Researcher: The target is the D-alanyl carrier protein from Actinomycetes: MDVRAELTEFLSGATGDRIGPDEDYFARGLVNSLFALELVTFVERRFGLAVEVEDLDLDHFRTINRLTDFVHMKTAA

The starting nanobody, numbered sequentially along its chain like the target, is: QVQLVESGGGLVQAGGSLRLSCAASGATFSLKIMTWFRQAPGKEREFVAAVSTSSGRATYLPSVKGRFTISRDNAKNTVYLQMSSLKPEDTAVYYCGGRLHPSLLIPETVDYWGQGTQVTVSS

Structure prediction before any mutation:
């Protein structure tokens, strides 16, 4: 499974825009409560993760590359 | 429907301590994460601390870690923020937030806010 590719596809679909791998999509004003919840839910379900309260740090989720690193760290891949 | 009421703010000297309380009422069983945010004049609301209502696990803004402790009294439906080693940069209005879902720790995902309580730390 290519984690970066999965995240890129999800984010492009959810935002309707191409997102660069180091682009902070929250800084672009794409943030709302529905998007944040959908993103966390997608990560949990797609990658089989239990996301704990300490994992809900915005900095893990700001860019495709950061979120890819977070998923790899949680899966100990 | 949930209502949150903060208390315990005030004026304190640098190096001092305060304990903030957030009393919750209504359908409090629906809350999954309880949070504290703060807002200094001219700044955005900033995450301070969160605690899971199920696991009791907590997380903190790095600059307050080791100085602030979030805790919860289930019997009283009250969340506390124990603040110690206070600094002038901790001066802000502190807001309690209640969250129905385990989502990102940002102001936009808070479902219920309290009115805020002022904390002022003099040098």
């Amino acid at each position: 499974m290519d984690v970066r590719a999965e995240l890129t596809e999800f984010l492009s679909g959810a935002t309707g825009d191409r997102i660069g791998p180091d682009e902070d999509y929250f800084a672009r004003g794409l943030v709302n409560s529905l998007f944040a919840l959908e993103l966390v839910t997608f990560v949990e379900r797609r990658f089989g993760l239990a996301v704990e309260v300490e994992d809900l740090d915005l900095d893990h989720f700001r860019t495709i590359n950061r979120l890819t690193d977070f998923v790899h760290m949680k899966t100990a891949a | 429907q949930v209502q949150l009421v903060e208390s315990g703010g005030g004026l304190v000297q640098a190096g001092g301590s305060l304990r903030l309380s957030c009393a919750a009422s209504g359908a409090t069983f629906s809350l999954k994460i309880m949070t504290w945010f703060r807002q200094a004049p001219g700044k955005e609301r900033e995450f301070v601390a969160a605690v899971s209502t199920s696991s009791g696990r907590a997380t903190y803004l790095p600059s307050v870690k080791g100085r602030f402790t979030i805790s919860r009294d289930n019997a009283k439906n009250t969340v506390y923020l124990q603040m110690s080693s206070l600094k002038p940069e901790d001066t802000a209005v502190y807001y309690c937030g209640g969250r129905l879902h385990p989502s990102l720790l940002i102001p936009e995902t808070v479902d219920y806010w309290g009115q805020g309580t002022q904390v002022t730390v003099s040098s």

Modeller: Every structure and binding effect discussed here is computed, not measured.

Researcher: If I introduce L104->T + I106->L + T109->L into the binder, does predicted binding go down?

Modeller: Yes, it drops sharply, with no reliable pose. In CDR3, L104 originally sits among the target's F26, A36, V40, L56 and F61, I106 touches target L58, and T109 only grazes the surface. Small, polar threonine probably suits that hydrophobic pocket poorly, though any of these substitutions could contribute. The starting design remains the baseline.

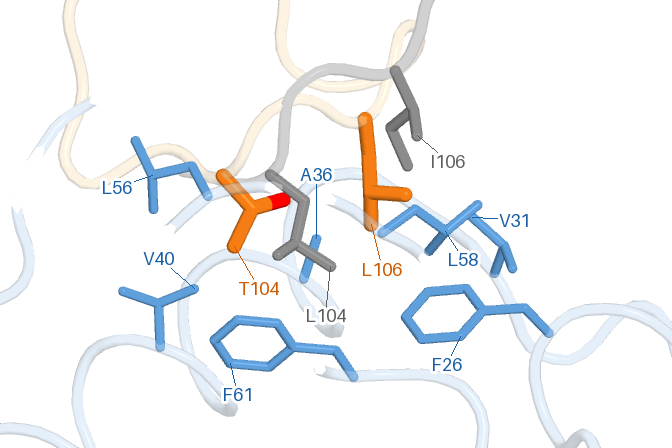
L104->T and I106->L overlaid on the baseline pose near target F26, V40 and L58, with old side chains gray, new ones orange and target residues blue. In every panel, a dashed line is a polar contact in that particular model; the discussion ignores those that don't recur across predictions.

Researcher: Does S103->D + L104->D + E108->R compromise predicted binding relative to the baseline?

Modeller: Yes, severely, and no dependable complex emerges. The binder's S103 hydrogen-bonds to the backbone of target L37, and its E108 touches target V31. Burying aspartate in the pocket around 104 would strip water from a charge without giving it a partner. That is a likely cause, but it isn't isolated.

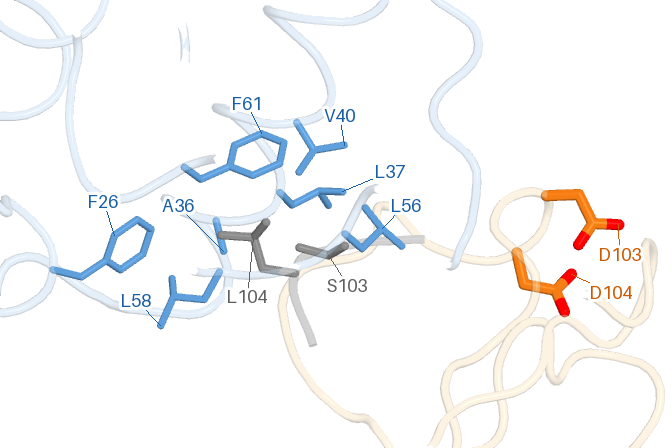
L104->D and S103->D overlaid on the baseline pose beside target F26, L37, V40 and F61.

Researcher: Suppose S103->L alone were present. Would this be a poorer binder in the predictions?

Modeller: Yes, a much poorer one, with an uncertain placement. Serine lies against target L37, in a helix. Leucine cannot make its side-chain hydrogen bond and may be too bulky there.

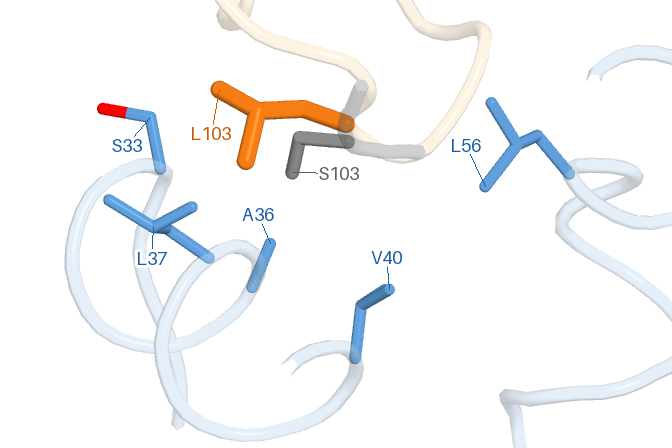
S103->L beside target A36, L37 and V40.

Researcher: Does L104->K reduce the binder's predicted affinity?

Modeller: Yes, greatly, leaving no trustworthy pose. Lysine has a hydrocarbon stem but a charged tip, and target F26, V40 and F61 offer that tip no counter-charge. This lone substitution suggests that the pocket needs a nonpolar occupant.

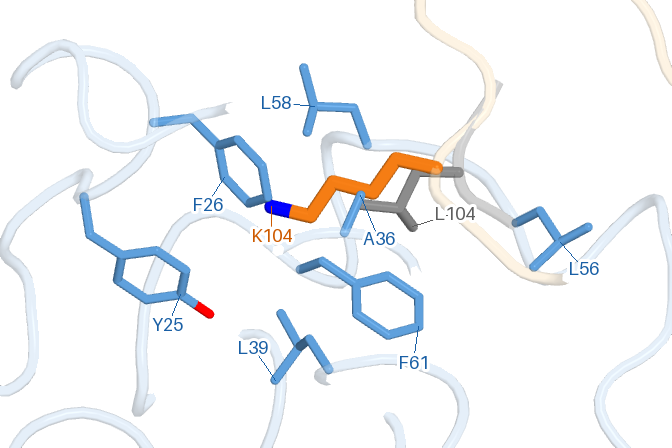
L104->K overlaid on the baseline pose among target F26, A36, L56 and F61.

Researcher: What is the computed verdict on L104->I: a help, a hindrance or neither?

Modeller: A help, by the prediction. Isoleucine keeps the contacts with target F26, A36, V40 and F61, and trades L56 for L58. It has leucine's size and greasiness but branches closer to the backbone, which seems to fit the pocket better. This becomes the baseline.

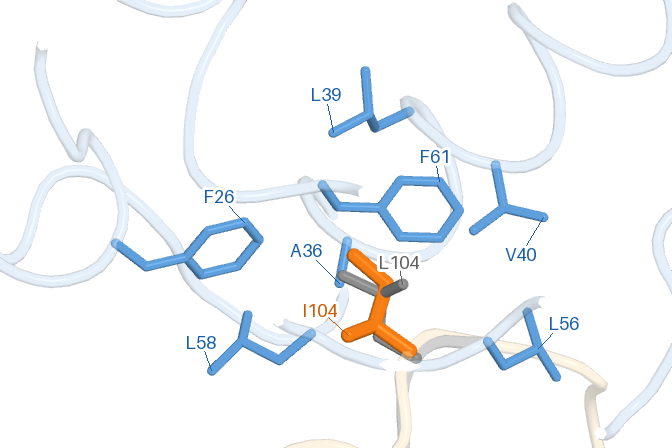
L104->I among target F26, A36, V40, L56, L58 and F61.

Researcher: If I add R57->K + S103->G, does modelled binding go down?

Modeller: Yes, it falls steeply, and the pose is unresolved. The binder's R57, in CDR2, forms a salt bridge with target E54. Lysine keeps the charge but has less reach, while glycine removes the hydroxyl at 103 and may loosen CDR3. Either could be responsible.

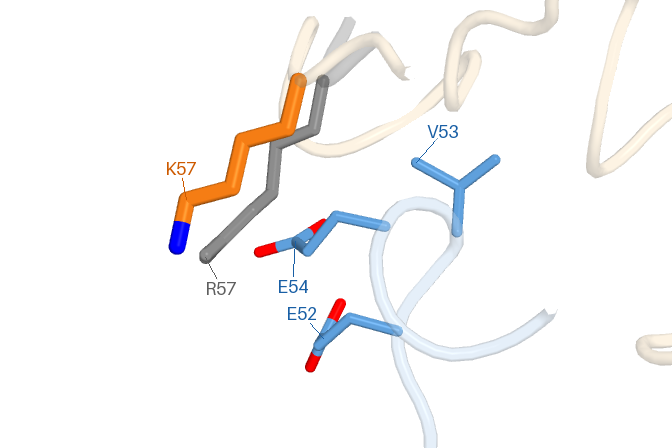
R57->K near target E52, V53 and E54.

Researcher: Does H101->R + I104->F compromise predicted binding?

Modeller: Yes, badly, with no convincing docked structure. The binder's H101 rests on target L37, a nonpolar partner with little to offer arginine's charge. Phenylalanine stays hydrophobic, but its rigid ring may overfill the space that I104 occupies. The two effects can't be separated here.

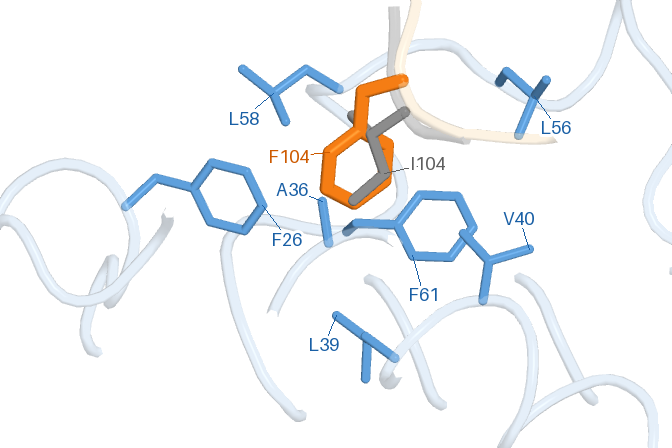
I104->F among target F26, V40, L58 and F61.

Researcher: Suppose E108->F were present. Would the binder be predicted to do worse?

Modeller: Yes, far worse, and its position becomes unclear. In this baseline the binder's E108 only brushes target S33, so there is little contact to lose. The contacts don't explain this result.

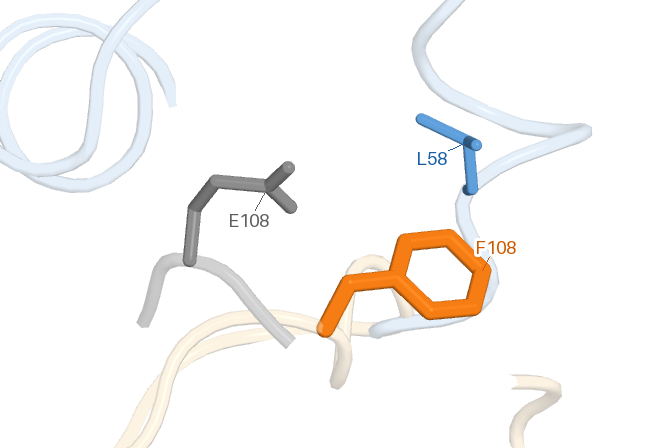
E108->F overlaid on the baseline pose, with target L58 drawn.

Researcher: Does K32->S + S103->P + I104->L reduce computed affinity?

Modeller: Yes, by a wide margin, and no firm pose remains. The binder's K32, in CDR1, has no consistent target contact, and leucine at 104 gave a pose in the starting design. That casts suspicion on proline, which removes the hydroxyl near target L37 and constrains the loop, though it isn't tested alone.

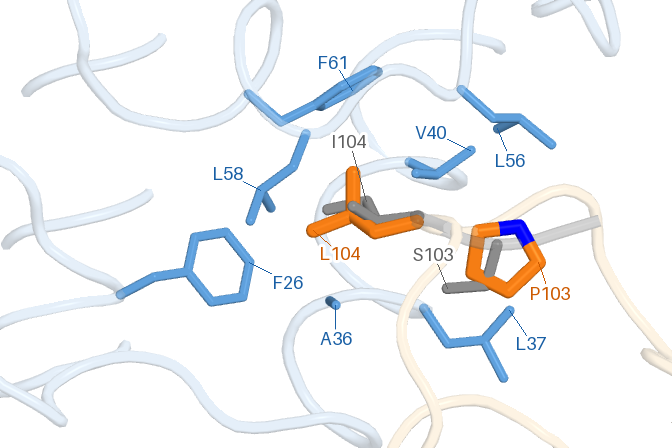
I104->L and S103->P beside target F26, L37, V40 and F61.

Researcher: Is R57->G + L105->W a predicted help, a hindrance or neither?

Modeller: A major hindrance in the model, with no credible pose. Glycine cannot form the salt bridge to target E54. The binder's L105 both touches target L56 and pairs with it through a backbone hydrogen bond. Tryptophan could keep that bond in principle, but its bulk might push the backbones apart.

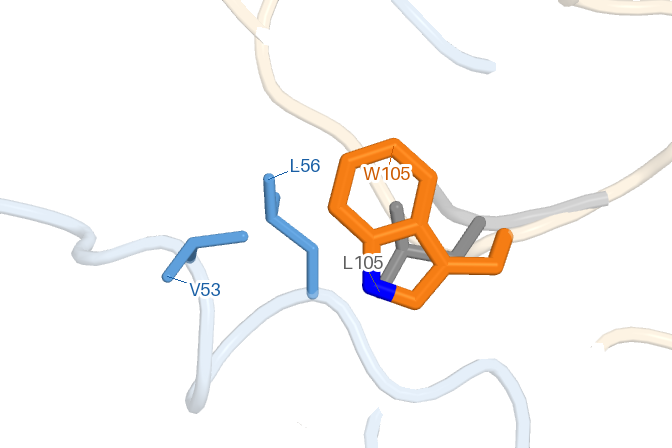
L105->W overlaid on the baseline pose beside target V53 and L56.

Researcher: If I introduce T59->A + I104->F, does predicted binding go down?

Modeller: Yes, a long way, and the complex is ill-defined. The binder's T59, in CDR2, lies against target V53 and E54, which alanine would cover less well. Phenylalanine at 104 has now fared badly with different companions, consistent with crowding in the pocket but not proof of it.

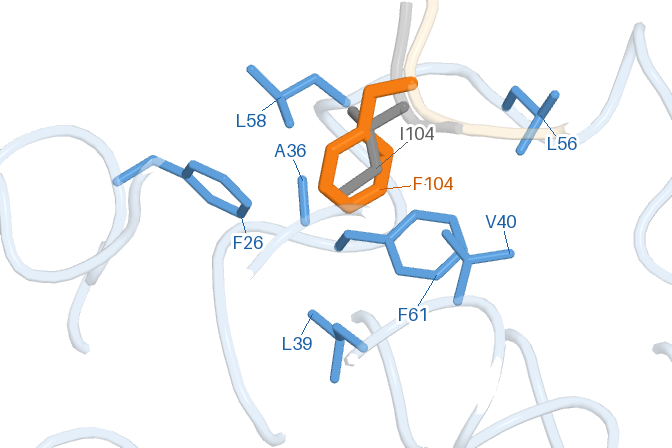
I104->F beside target A36, V40, L56 and F61.

Researcher: Does I33->L compromise modelled binding?

Modeller: Yes, it plainly does, although a pose survives. The binder's L33, in CDR1, still touches target V53. Elsewhere, binder S52 loses V53 and binder S103 stops resting on target L37, while binder I106 gains target F26. The altered branching appears to shift the binder slightly, at a net cost. I33 stays.

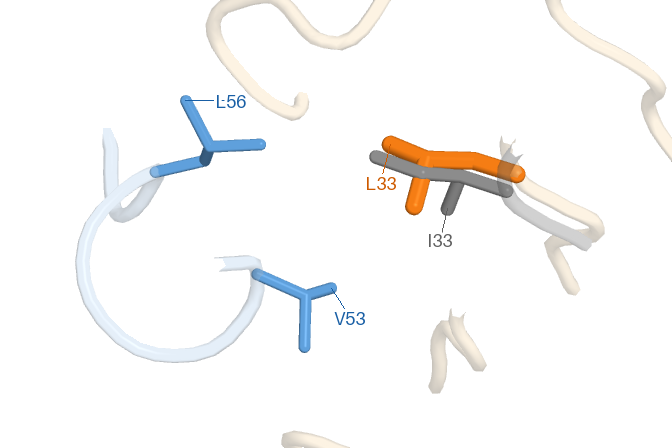
I33->L beside target V53 and L56.

Researcher: Suppose R99->L + P102->K were present. Would that make a poorer binder in the model?

Modeller: No, a better one is predicted. The binder's P102 only skims target V40 and L56. K102 forms a salt bridge with target E44, hydrogen-bonds to the backbone of target V51, and lies along V51 and L56, although binder S103 no longer nestles against target L37.

Here a lysine has partners for its charge, unlike at 104. Position 99 makes no consistent contact before or after, so K102 is the likelier contributor, but an indirect effect of L99 is possible. Both enter the baseline.

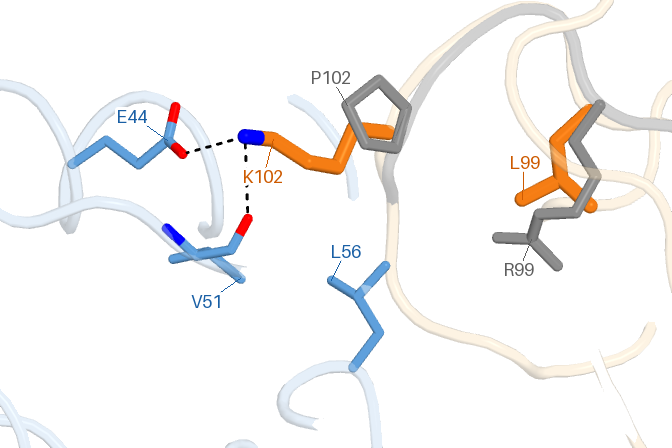
P102->K and R99->L, with target E44, V51 and L56.

Researcher: On this baseline, does E108->F reduce predicted affinity?

Modeller: Yes, heavily, again without a reliable pose. The binder's E108 now touches target V31, which might seem a suitable neighbour for phenylalanine. The contacts give no clear reason for the loss.

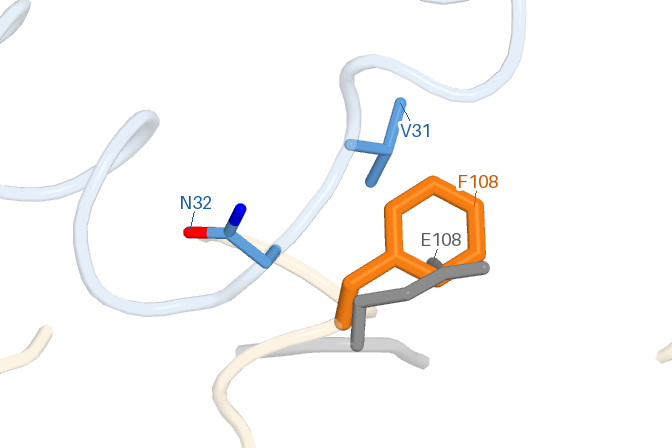
E108->F overlaid on the baseline pose near target V31 and N32.

Researcher: What is the predicted verdict on L100->E + K102->R + E108->F: help, hindrance or neither?

Modeller: A help, as computed. The binder's R102 keeps the salt bridge to target E44 and the hydrogen bond to the V51 backbone, though it gives up lysine's close packing with V51 and L56. F108 spreads across target F26, V31, N32 and S33, where glutamate reached only V31. Position 100 has no stable target contact in either form.

Since E108->F alone was predicted to do much harm, its value apparently depends on E100, R102 or both. Perhaps E100 replaces the negative charge lost at 108, or the loop settles differently. All three join the baseline.

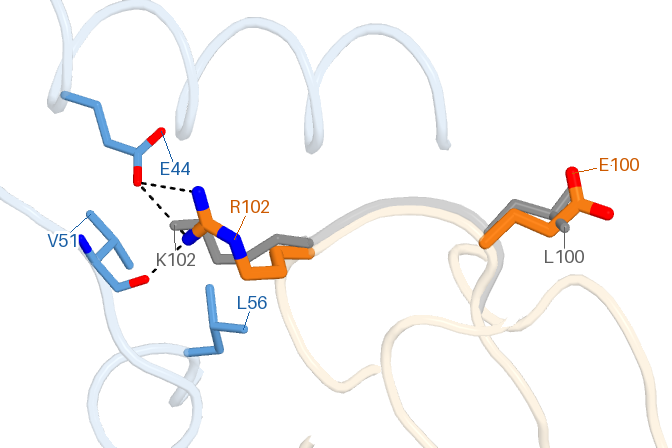
K102->R and L100->E, with target E44, V51 and L56.

Researcher: If I now introduce I104->K, does predicted binding go down?

Modeller: Yes, drastically, and the binder finds no settled placement. I104 still sits among target F26, A36, V40, L58 and F61. The new contacts elsewhere in CDR3 apparently cannot pay for a charge in this pocket.

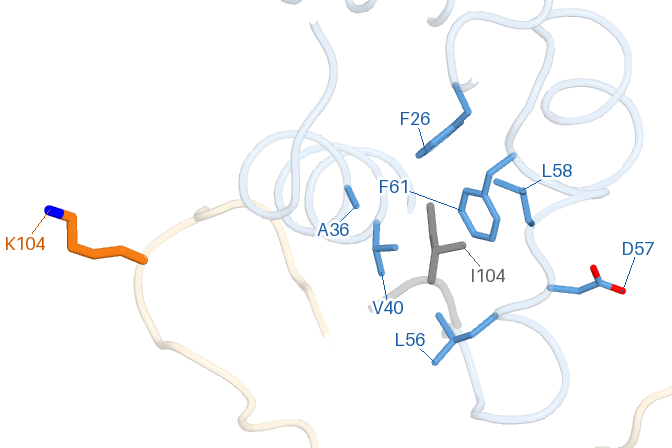
I104->K overlaid on the baseline pose among target F26, V40, L58 and F61.

Researcher: Does I104->L + F108->Y + T109->H compromise computed binding?

Modeller: Yes, greatly, though there is a pose to examine. The binder's L104 gains target L56 but loses A36 and V40. Y108 retains only target N32, and binder I106 loses target F26. H109 now touches target N32 and S33 and hydrogen-bonds to the S33 backbone. I infer that these polar gains don't make up for the lost hydrophobic contact, but no single substitution can be blamed.

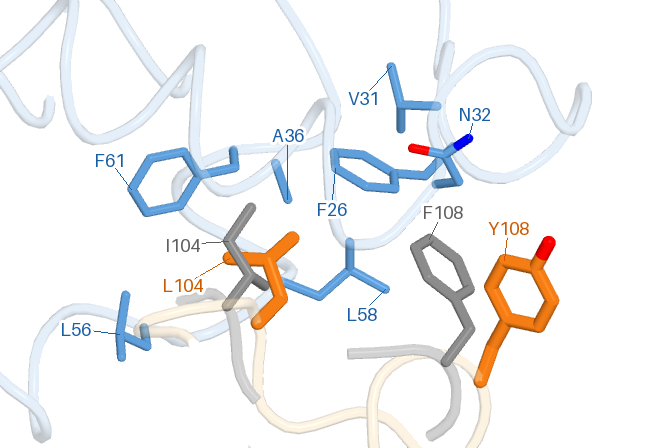
I104->L and F108->Y near target F26, V31, N32, A36 and F61.

Researcher: Suppose R57->H + T59->K + I104->W were present. Would we expect a poorer binder?

Modeller: Yes, a far poorer one is expected, with no well-supported pose. Histidine is short and mostly neutral, a weak replacement in the salt bridge to target E54. Lysine at 59 changes the fit against target V53, and tryptophan may well be too large for the pocket. Their shares of the loss are unknown.

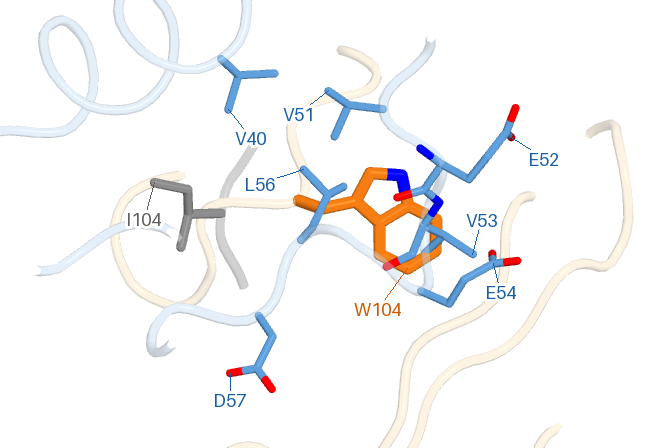
I104->W overlaid on the baseline pose near target V40, V53 and L56.

Researcher: Does T109->F reduce modelled affinity?

Modeller: Yes, substantially, and the pose becomes doubtful. The binder's T109 only grazes target S33 and A36. A ring may crowd that helix or disturb CDR3, so light contact need not mean spare room. T109 stays.

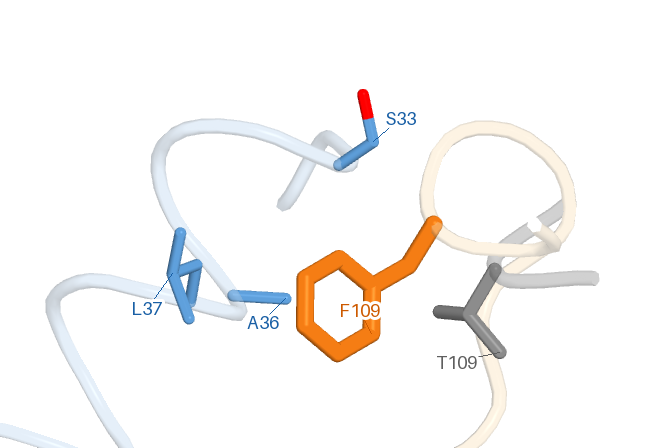
T109->F beside target S33, A36 and L37.

Researcher: Which design comes out best overall?

Modeller: The one carrying R99->L + L100->E + P102->R + L104->I + E108->F. It is predicted to bind far better than the start, with a confidently modelled interface: QVQLVESGGGLVQAGGSLRLSCAASGATFSLKIMTWFRQAPGKEREFVAAVSTSSGRATYLPSVKGRFTISRDNAKNTVYLQMSSLKPEDTAVYYCGGLEHRSILIPFTVDYWGQGTQVTVSS

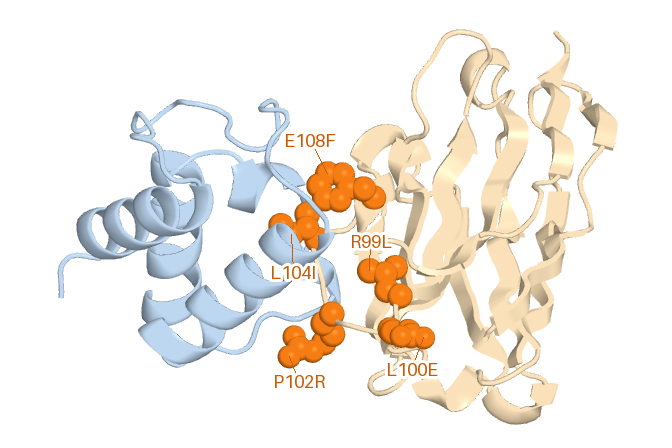
The whole final complex, with the target pale blue, the binder pale orange and side chains that differ from the start as orange spheres.

Researcher: What does this target want from a binder?

Modeller: The predictions favor a hydrophobic CDR3 core with charges at its edge. Binder position 104 prefers a medium-sized aliphatic side chain, best isoleucine, against target F26, A36, V40, L58 and F61. Around it, L105 pairs with the backbone of target L56, I106 covers target F26 and L58, and H101 rests on target L37. Phenylalanine at 108 extends the contact over target F26, V31, N32 and S33, but is favored only in the design that also has E100 and R102.

A long, positive side chain at binder 102 reaches target E44 and the V51 backbone, while binder R57 pairs with target E54. The binder's I33, S52 and T59 gather around target V53, where even leucine at 33 is disfavored.

The predictions argue against lysine at 104, leucine at 103 and phenylalanine at 109. Threonine, aspartate or aromatics at 104, and replacements for R57, also fare poorly, though only ever alongside other substitutions.